The target was the minor tail protein from Phycisphaerae bacterium, possibly a single domain of it.

Target sequence: MANATKVSGTEVQASMIGLDVYMVQIVLGGTESQPVTLDTGFRSVAHVQATWADADIDAGAPIVTVSSGGVLSIESTADITGSGNSVWVLVFGYRG

Starting minibinder: SMYYKEILKLAKSGDFKGAIKLMSEALKKAEKGEFSREELEKIFLAMAEVDVLYHEAHGGKPSKEIQEIIQKFLEVIKNQ

The predicted pose of the binder on its target:
Amino acid sequence: MANATKVSGTEVQASMIGLDVYMVQIVLGGTESQPVTLDTGFRSVAHVQATWADADIDAGAPIVTVSSGGVLSIESTADITGSGNSVWVLVFGYRG
Amino acid sequence: SMYYKEILKLAKSGDFKGAIKLMSEALKKAEKGEFSREELEKIFLAMAEVDVLYHEAHGGKPSKEIQEIIQKFLEVIKNQ
């Protein structure tokens, strides 16, 4: 699995009462390059969601799985090709 | 605060135009410092849910407006 490429200027890290938040846009390449991994830097993940950002993809939301600790695995629900597909990832969890 | 409840109510009923209007109003108020920390957090969580609901309702097509408001709102939380 390849590390996710982050879209420049989209990464936000914040703290909330009792919960940390991480938001970033990543590039999700064609299906043969998936899944990609994203290290959030969190010790543990409470909730994650992903939505297409700049893609005109006729498919459901990307699949996001917490692999271990704060590392995410992200892949599409449909066959996609090429480049230019991007995904907003929003993570709620704990840095530690 | 009633913002987070009304935003979700509108979005869950399919009124995304109304939800976006309230999200935009909430962002302006947040930028002026008009919400408690607890209110900011509840509103942000509601906005995040609206993004998912919109995505589901529109065959995976994103709303750039919703996503931009969410990003800006999180920046307000980050800077507080």

Every structure and outcome here came from prediction, and no affinity was measured.

Round 1 tested p.Ser13Ala + p.Gly59Pro. The binder's Ser13, in helix 1, had no stable contact, and its loop residue Gly59 grazed the target's Ile57 to Ala59. The modelled interface improved, and this variant became the parent sequence. Neither new residue made substantial contact, though the binder's Phe44 and Ala48 gained packing on the target's Met16 and Phe92, respectively. Proline may have stiffened the loop, but neither swap was tested alone.

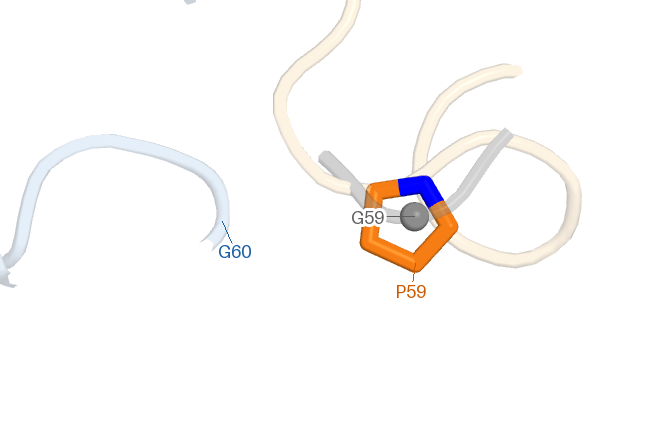
The p.Gly59Pro swap near target Gly60, with the old binder overlaid on the new pose (old side chain gray, new orange, target blue). Only one of the repeated predictions is pictured each time, with dashes for its possible hydrogen bonds; the text goes by what most predictions agree on, which may be fewer bonds.

Round 2 combined p.Glu41Lys + p.Pro62Ala + p.Leu74Phe + p.Glu75Asp. Glu41, in helix 3, packed against the target's Met16 and Ile17 and hydrogen-bonded to the Ile17 backbone. Loop residue Pro62 lay on target Asp54 to Asp56. In helix 4, Leu74 covered target Val12, Ala14 and Val21, and Glu75 touched Val12. The modelled interface deteriorated sharply. No reliable pose emerged, leaving the cause unresolved.

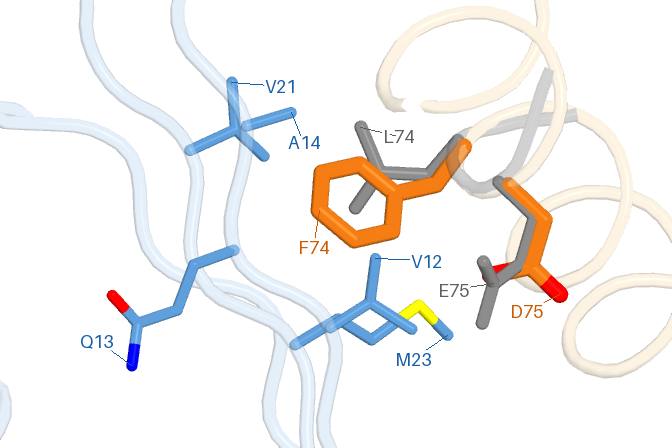
The p.Leu74Phe + p.Glu75Asp swaps overlaid on the parent pose, near target Val12, Ala14 and Val21.

Round 3 introduced p.Lys28Glu + p.Asp51Gln + p.His55Gln + p.Gln71Leu. Lys28, in helix 2, had no steady partner. In helix 3, Asp51 hydrogen-bonded to target Gln49 and His55 rested on target Thr51, while Gln71 in helix 4 touched target Val12, Met23 and Trp88. The modelled interaction was essentially unchanged, so the parent sequence stayed. Both new glutamines added hydrogen bonds, but Leu71 kept only Trp88, so gains and losses may have cancelled.

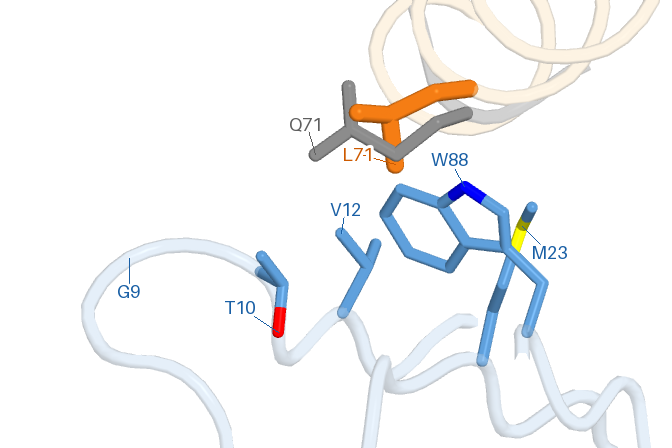
The p.Gln71Leu swap beside target Val12, Met23 and Trp88.

Round 4 tried p.Glu41Lys + p.Phe44Met + p.Lys61Gln + p.Pro62Arg. Near Glu41 in helix 3, Phe44 covered the target's Met16, Val21 and Phe92. In the loop, Lys61 formed a salt bridge with target Asp56, which Pro62 also touched. The modelled interaction got weaker. Lys41 preserved the backbone hydrogen bond and Arg62 shifted to target Trp52 and Ala53, but Met44 reached only Met16 and neutral Gln61 lost the salt bridge. Either loss could have contributed.

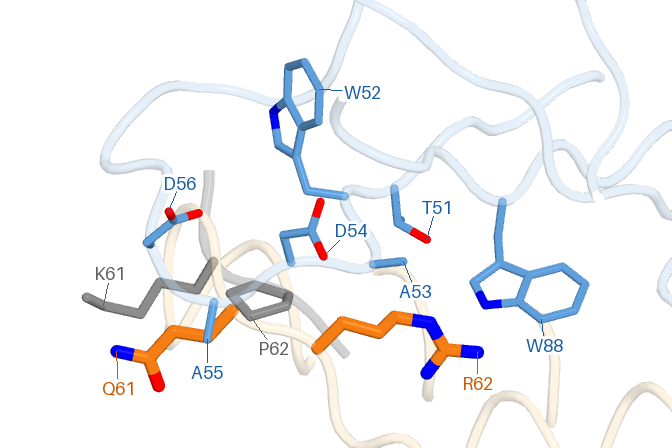
The p.Pro62Arg + p.Lys61Gln swaps along target Trp52 to Asp56.

Round 5 paired p.Gly60His + p.Gln71Met. Loop residue Gly60 shared a backbone hydrogen bond with target Ile57, and Gln71 sat against target Val12, Met23 and Trp88. A large deterioration of the modelled interface followed. Met71 kept those partners and added target Thr10, while His60 bonded to target Ala59 instead of Ile57. The loop may have needed glycine's conformational freedom.

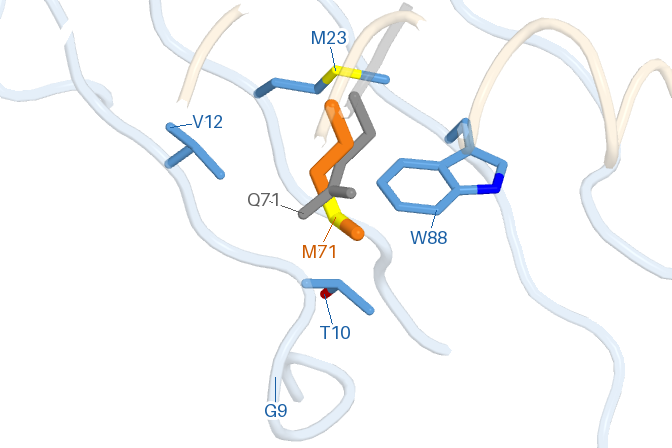
The p.Gln71Met swap among target Thr10, Val12, Met23 and Trp88.

Round 6 brought p.Leu45Ile + p.Ser63Gln. Leu45, in helix 3, packed on the target's Met16 and Phe92, and loop residue Ser63 skimmed target Thr51 and Trp52. The modelled interface deteriorated. Gln63 found no steady partner and Ile45 lost Phe92, perhaps because isoleucine branches closer to the backbone and fills space differently.

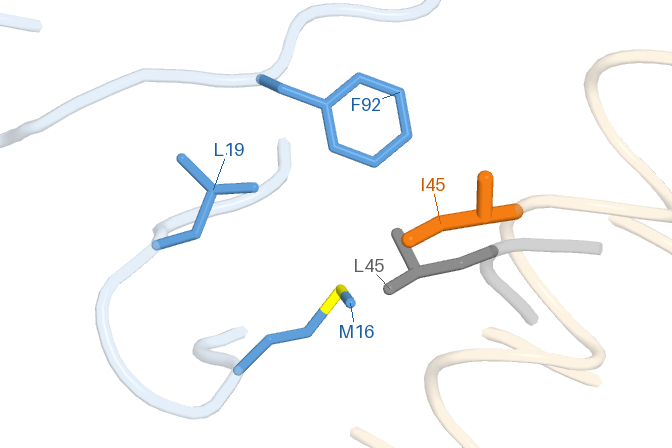
The p.Leu45Ile swap near target Met16, Leu19 and Phe92.

Round 7 joined p.Leu45Ile + p.Ala48Gly + p.Gly60Leu + p.Leu74Phe. Ala48, in helix 3, made a backbone hydrogen bond to target Gln49 and shared target Phe92 with Leu45. Gly60 bonded to target Ile57, and Leu74 covered the patch around target Val12. The modelled interaction became far weaker. With no dependable pose, no single swap could be blamed, although glycine generally destabilizes helices.

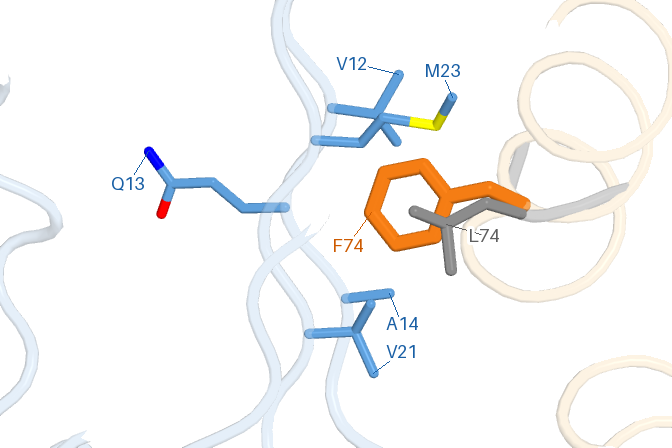
The p.Leu74Phe swap overlaid on the parent pose, by target Val12, Ala14 and Val21.

Round 8 made p.Glu41Ala + p.Lys78Ser. Glu41 held the target's Met16 and Ile17, whereas Lys78 in helix 4 only brushed target Val12 to Ala14. The modelled interface deteriorated markedly. Ser78 touched Ala14, but Ala41 retained only Met16, and the binder's Arg37 lost its hydrogen bond to the target's Ser15 backbone. Shortening residue 41 probably loosened this edge of the site.

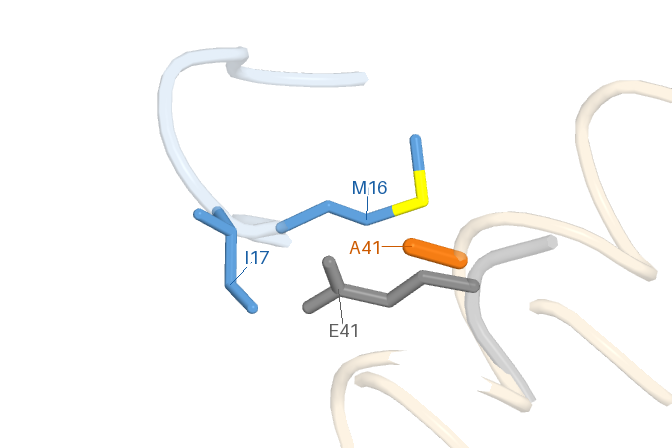
The p.Glu41Ala swap opposite target Met16 and Ile17.

Round 9 tested p.Lys61Arg + p.Lys78Arg, replacing the loop lysine paired with target Asp56 and the helix 4 lysine grazing target Val12 to Ala14. The modelled interaction got much weaker. Arg61 kept the salt bridge but lost its packing, and Arg78 settled on target Gln13 and Ala14. These modest shifts did not explain so large a drop.

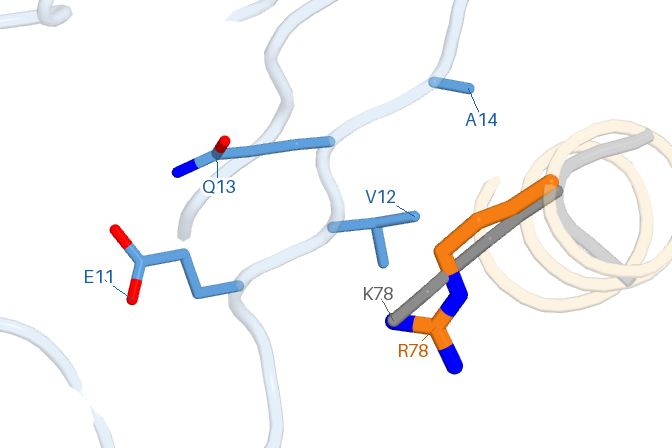
The p.Lys78Arg swap alongside target Glu11 to Ala14.

Round 10 combined p.Arg37Tyr + p.Glu41Asp + p.Ala48Gly + p.Glu75Asp. In helix 3, Arg37, Glu41 and Ala48 hydrogen-bonded to the target's Ser15, Ile17 and Gln49, respectively, while Glu75 touched target Val12. The modelled interface deteriorated severely. No trustworthy pose remained to inspect, but aspartate keeps glutamate's charge with less reach, which may have mattered.

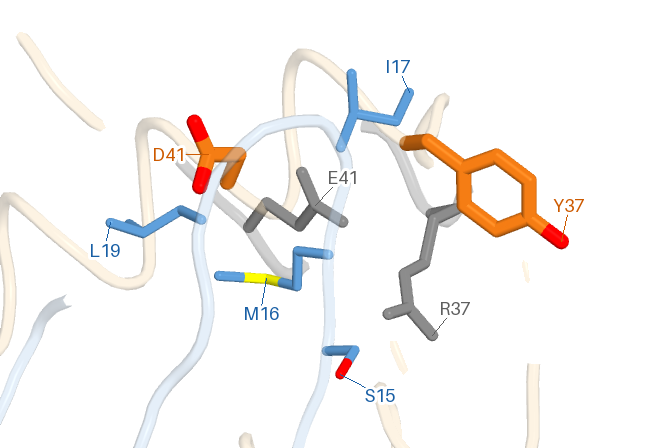
The p.Glu41Asp + p.Arg37Tyr swaps near target Ser15, Met16 and Ile17.

Round 11 paired p.Glu41Val + p.Lys64Phe. Glu41 bonded to the target's Ile17 backbone, and loop residue Lys64 formed a salt bridge with target Asp54. The result was a far weaker modelled interaction. The binder could not be placed confidently, plausibly because neither hydrophobic side chain could replace the polar link it removed.

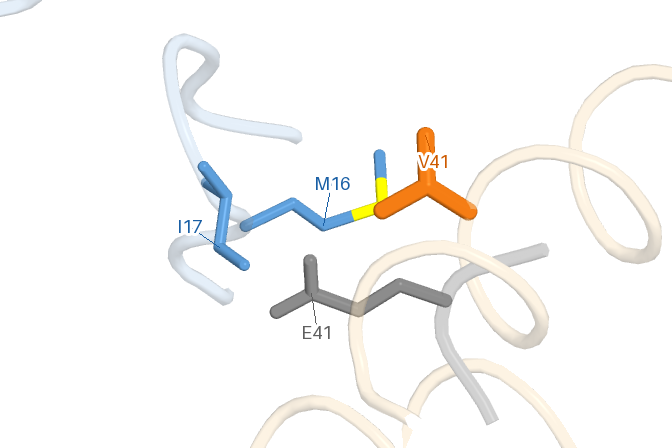
The p.Glu41Val swap facing target Met16 and Ile17.

Round 12 tried p.Leu45Ile + p.Gln71Leu + p.Leu74Phe + p.Glu75His. Leu45 touched the target's Met16 and Phe92, and the helix 4 residues all met target Val12. The modelled interface deteriorated greatly. As with every Phe74 variant, no convincing pose appeared, suggesting that the ring was too bulky, although it was never tested alone.

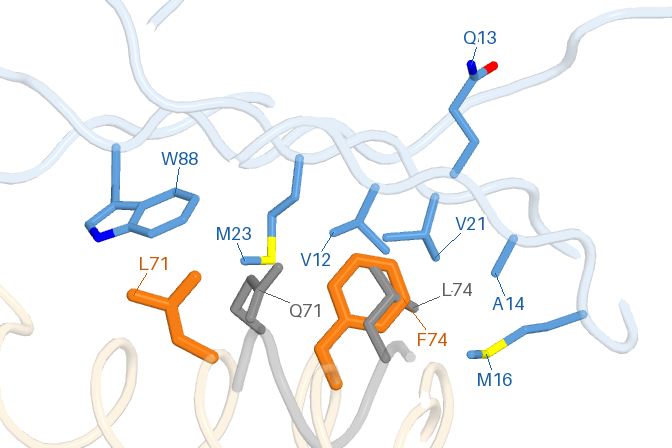
The p.Gln71Leu + p.Leu74Phe swaps near target Val12, Val21, Met23 and Trp88.

Round 13 introduced p.Glu31Gln + p.His55Gln + p.Gln67Pro + p.Gln80Asn. Glu31 in helix 2 and the terminal Gln80 had no stable contacts. His55 rested on target Thr51, and Gln67 in helix 4 on target Met23 and Trp88. The modelled interaction got stronger, making this the parent sequence. Gln55 hydrogen-bonded to the target's Ala50 and Trp52 backbones, and Pro67 stayed on Trp88. Glutamine's flexible amide may have helped, as may proline near the start of a helix. Neither was isolated, and Gln55 had brought no net gain in round 3.

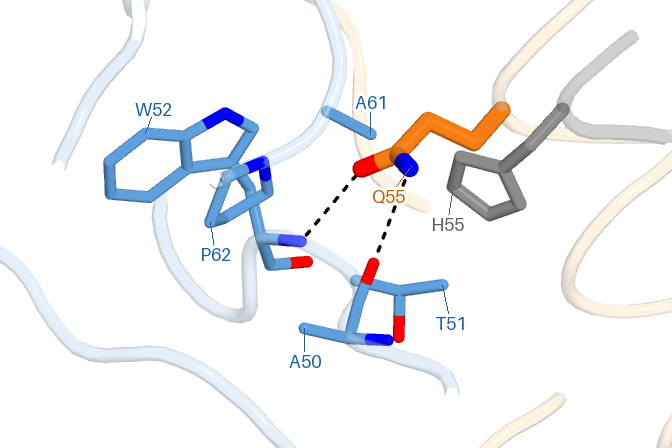
The p.His55Gln swap beside target Ala50, Thr51 and Trp52.

Round 14 tested p.Glu38Asp + p.Ala48Met, both in helix 3. Glu38 had no steady partner, and Ala48 bonded through its backbone to target Gln49. The modelled interface deteriorated substantially. Met48 kept that bond and packed on target Gln49, Leu90 and Phe92, but the binder's Phe44 lost target Val21 and its Leu45 lost Phe92. The larger side chain probably crowded its neighbours.

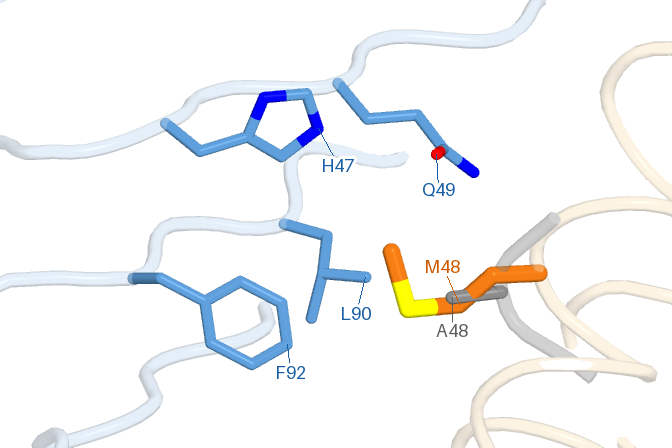
The p.Ala48Met swap among target Gln49, Leu90 and Phe92.

Round 15 brought p.Glu41His + p.Lys64Gln + p.Glu75Val + p.Lys78Phe. Glu41 still held target Met16 and Ile17, Lys64 now only grazed target Ala53, and Glu75 and Lys78 touched target Val12 and Ala14, respectively. The modelled interaction weakened considerably. Gln64 met target Ala55, and Val75 and Phe78 lay on Val12. His41, like Ala41, lost Ile17 and its backbone hydrogen bond, a likely contributor.

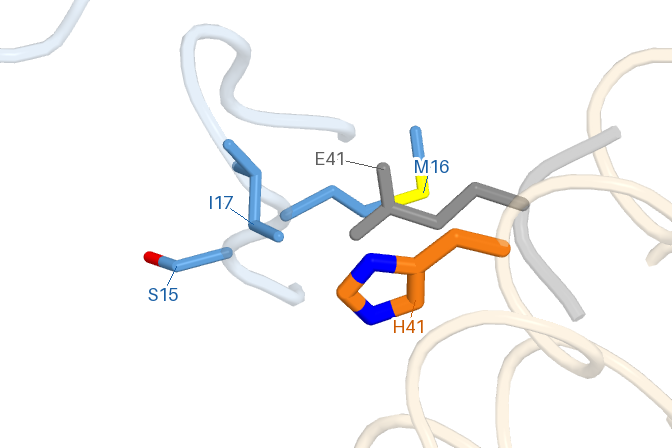
The p.Glu41His swap near target Ser15, Met16 and Ile17.

Round 16 paired p.Pro62Leu + p.Glu75Lys. Pro62 now packed on target Trp52 and Ala53, and Glu75 on target Val12. The modelled interface improved, and both swaps were kept. Leu62 spread across target Trp52 to Ala55 and made a backbone hydrogen bond to Asp56, while the binder's Lys61 gained a salt bridge with target Asp58. Leucine's reach and free backbone NH may have suited this loop. Lys75, still on Val12, could also have helped by adding positive charge near an acidic target.

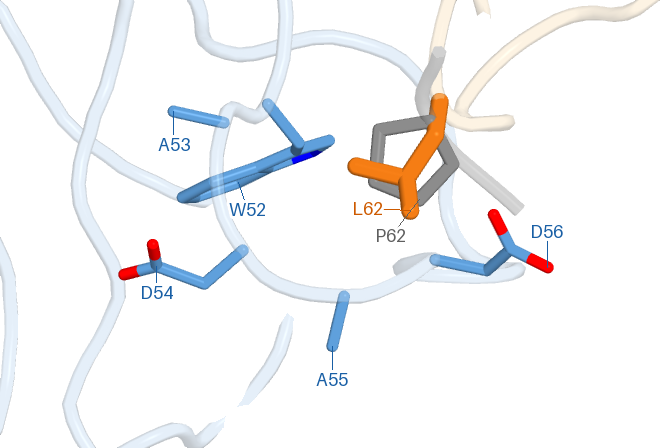
The p.Pro62Leu swap along target Trp52 to Asp56.

This variant, carrying the swaps from rounds 1, 13 and 16, was the best overall, with a confidently modelled interface far better than the starting one.

Final minibinder: SMYYKEILKLAKAGDFKGAIKLMSEALKKAQKGEFSREELEKIFLAMAEVDVLYQEAHPGKLSKEIPEIIQKFLKVIKNN

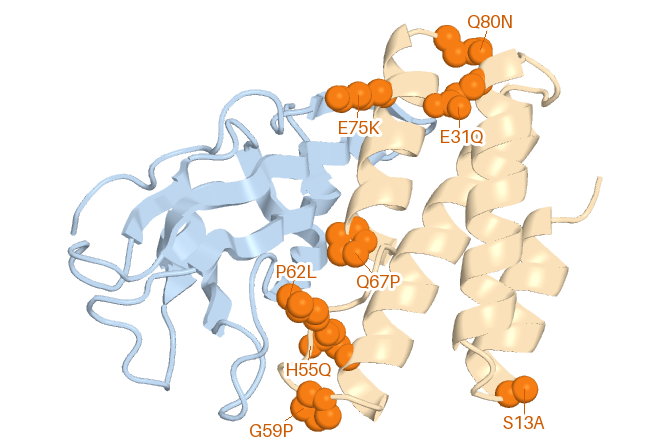
The final complex, with the target pale blue, the binder pale orange and side chains that differ from the start as orange spheres.

The predictions favored a binder with well-fitted hydrophobic side chains on the target's strands: Phe44 and Leu45 over target Met16 and Phe92, a small Ala48 beside them, and Leu74 on target Val12, Ala14 and Val21. Polar binder residues held the edges, with Arg37 and Glu41 bonding to the target's Ser15 and Ile17 backbones, Gln55 to target Thr51, and Gln71 to the target's Thr10 backbone. Along the target's acidic loop, the favored binder residues were Pro59, Gly60, Lys61 and Leu62, with Pro67 nearby on target Trp88.

Because swaps always came in groups, the warnings are inferences. The predictions disfavored replacing the binder's Glu41 or Gly60, shrinking or enlarging Ala48, and placing isoleucine at 45 or phenylalanine at 74. Extra contacts from a bigger side chain did not reliably strengthen the modelled interaction.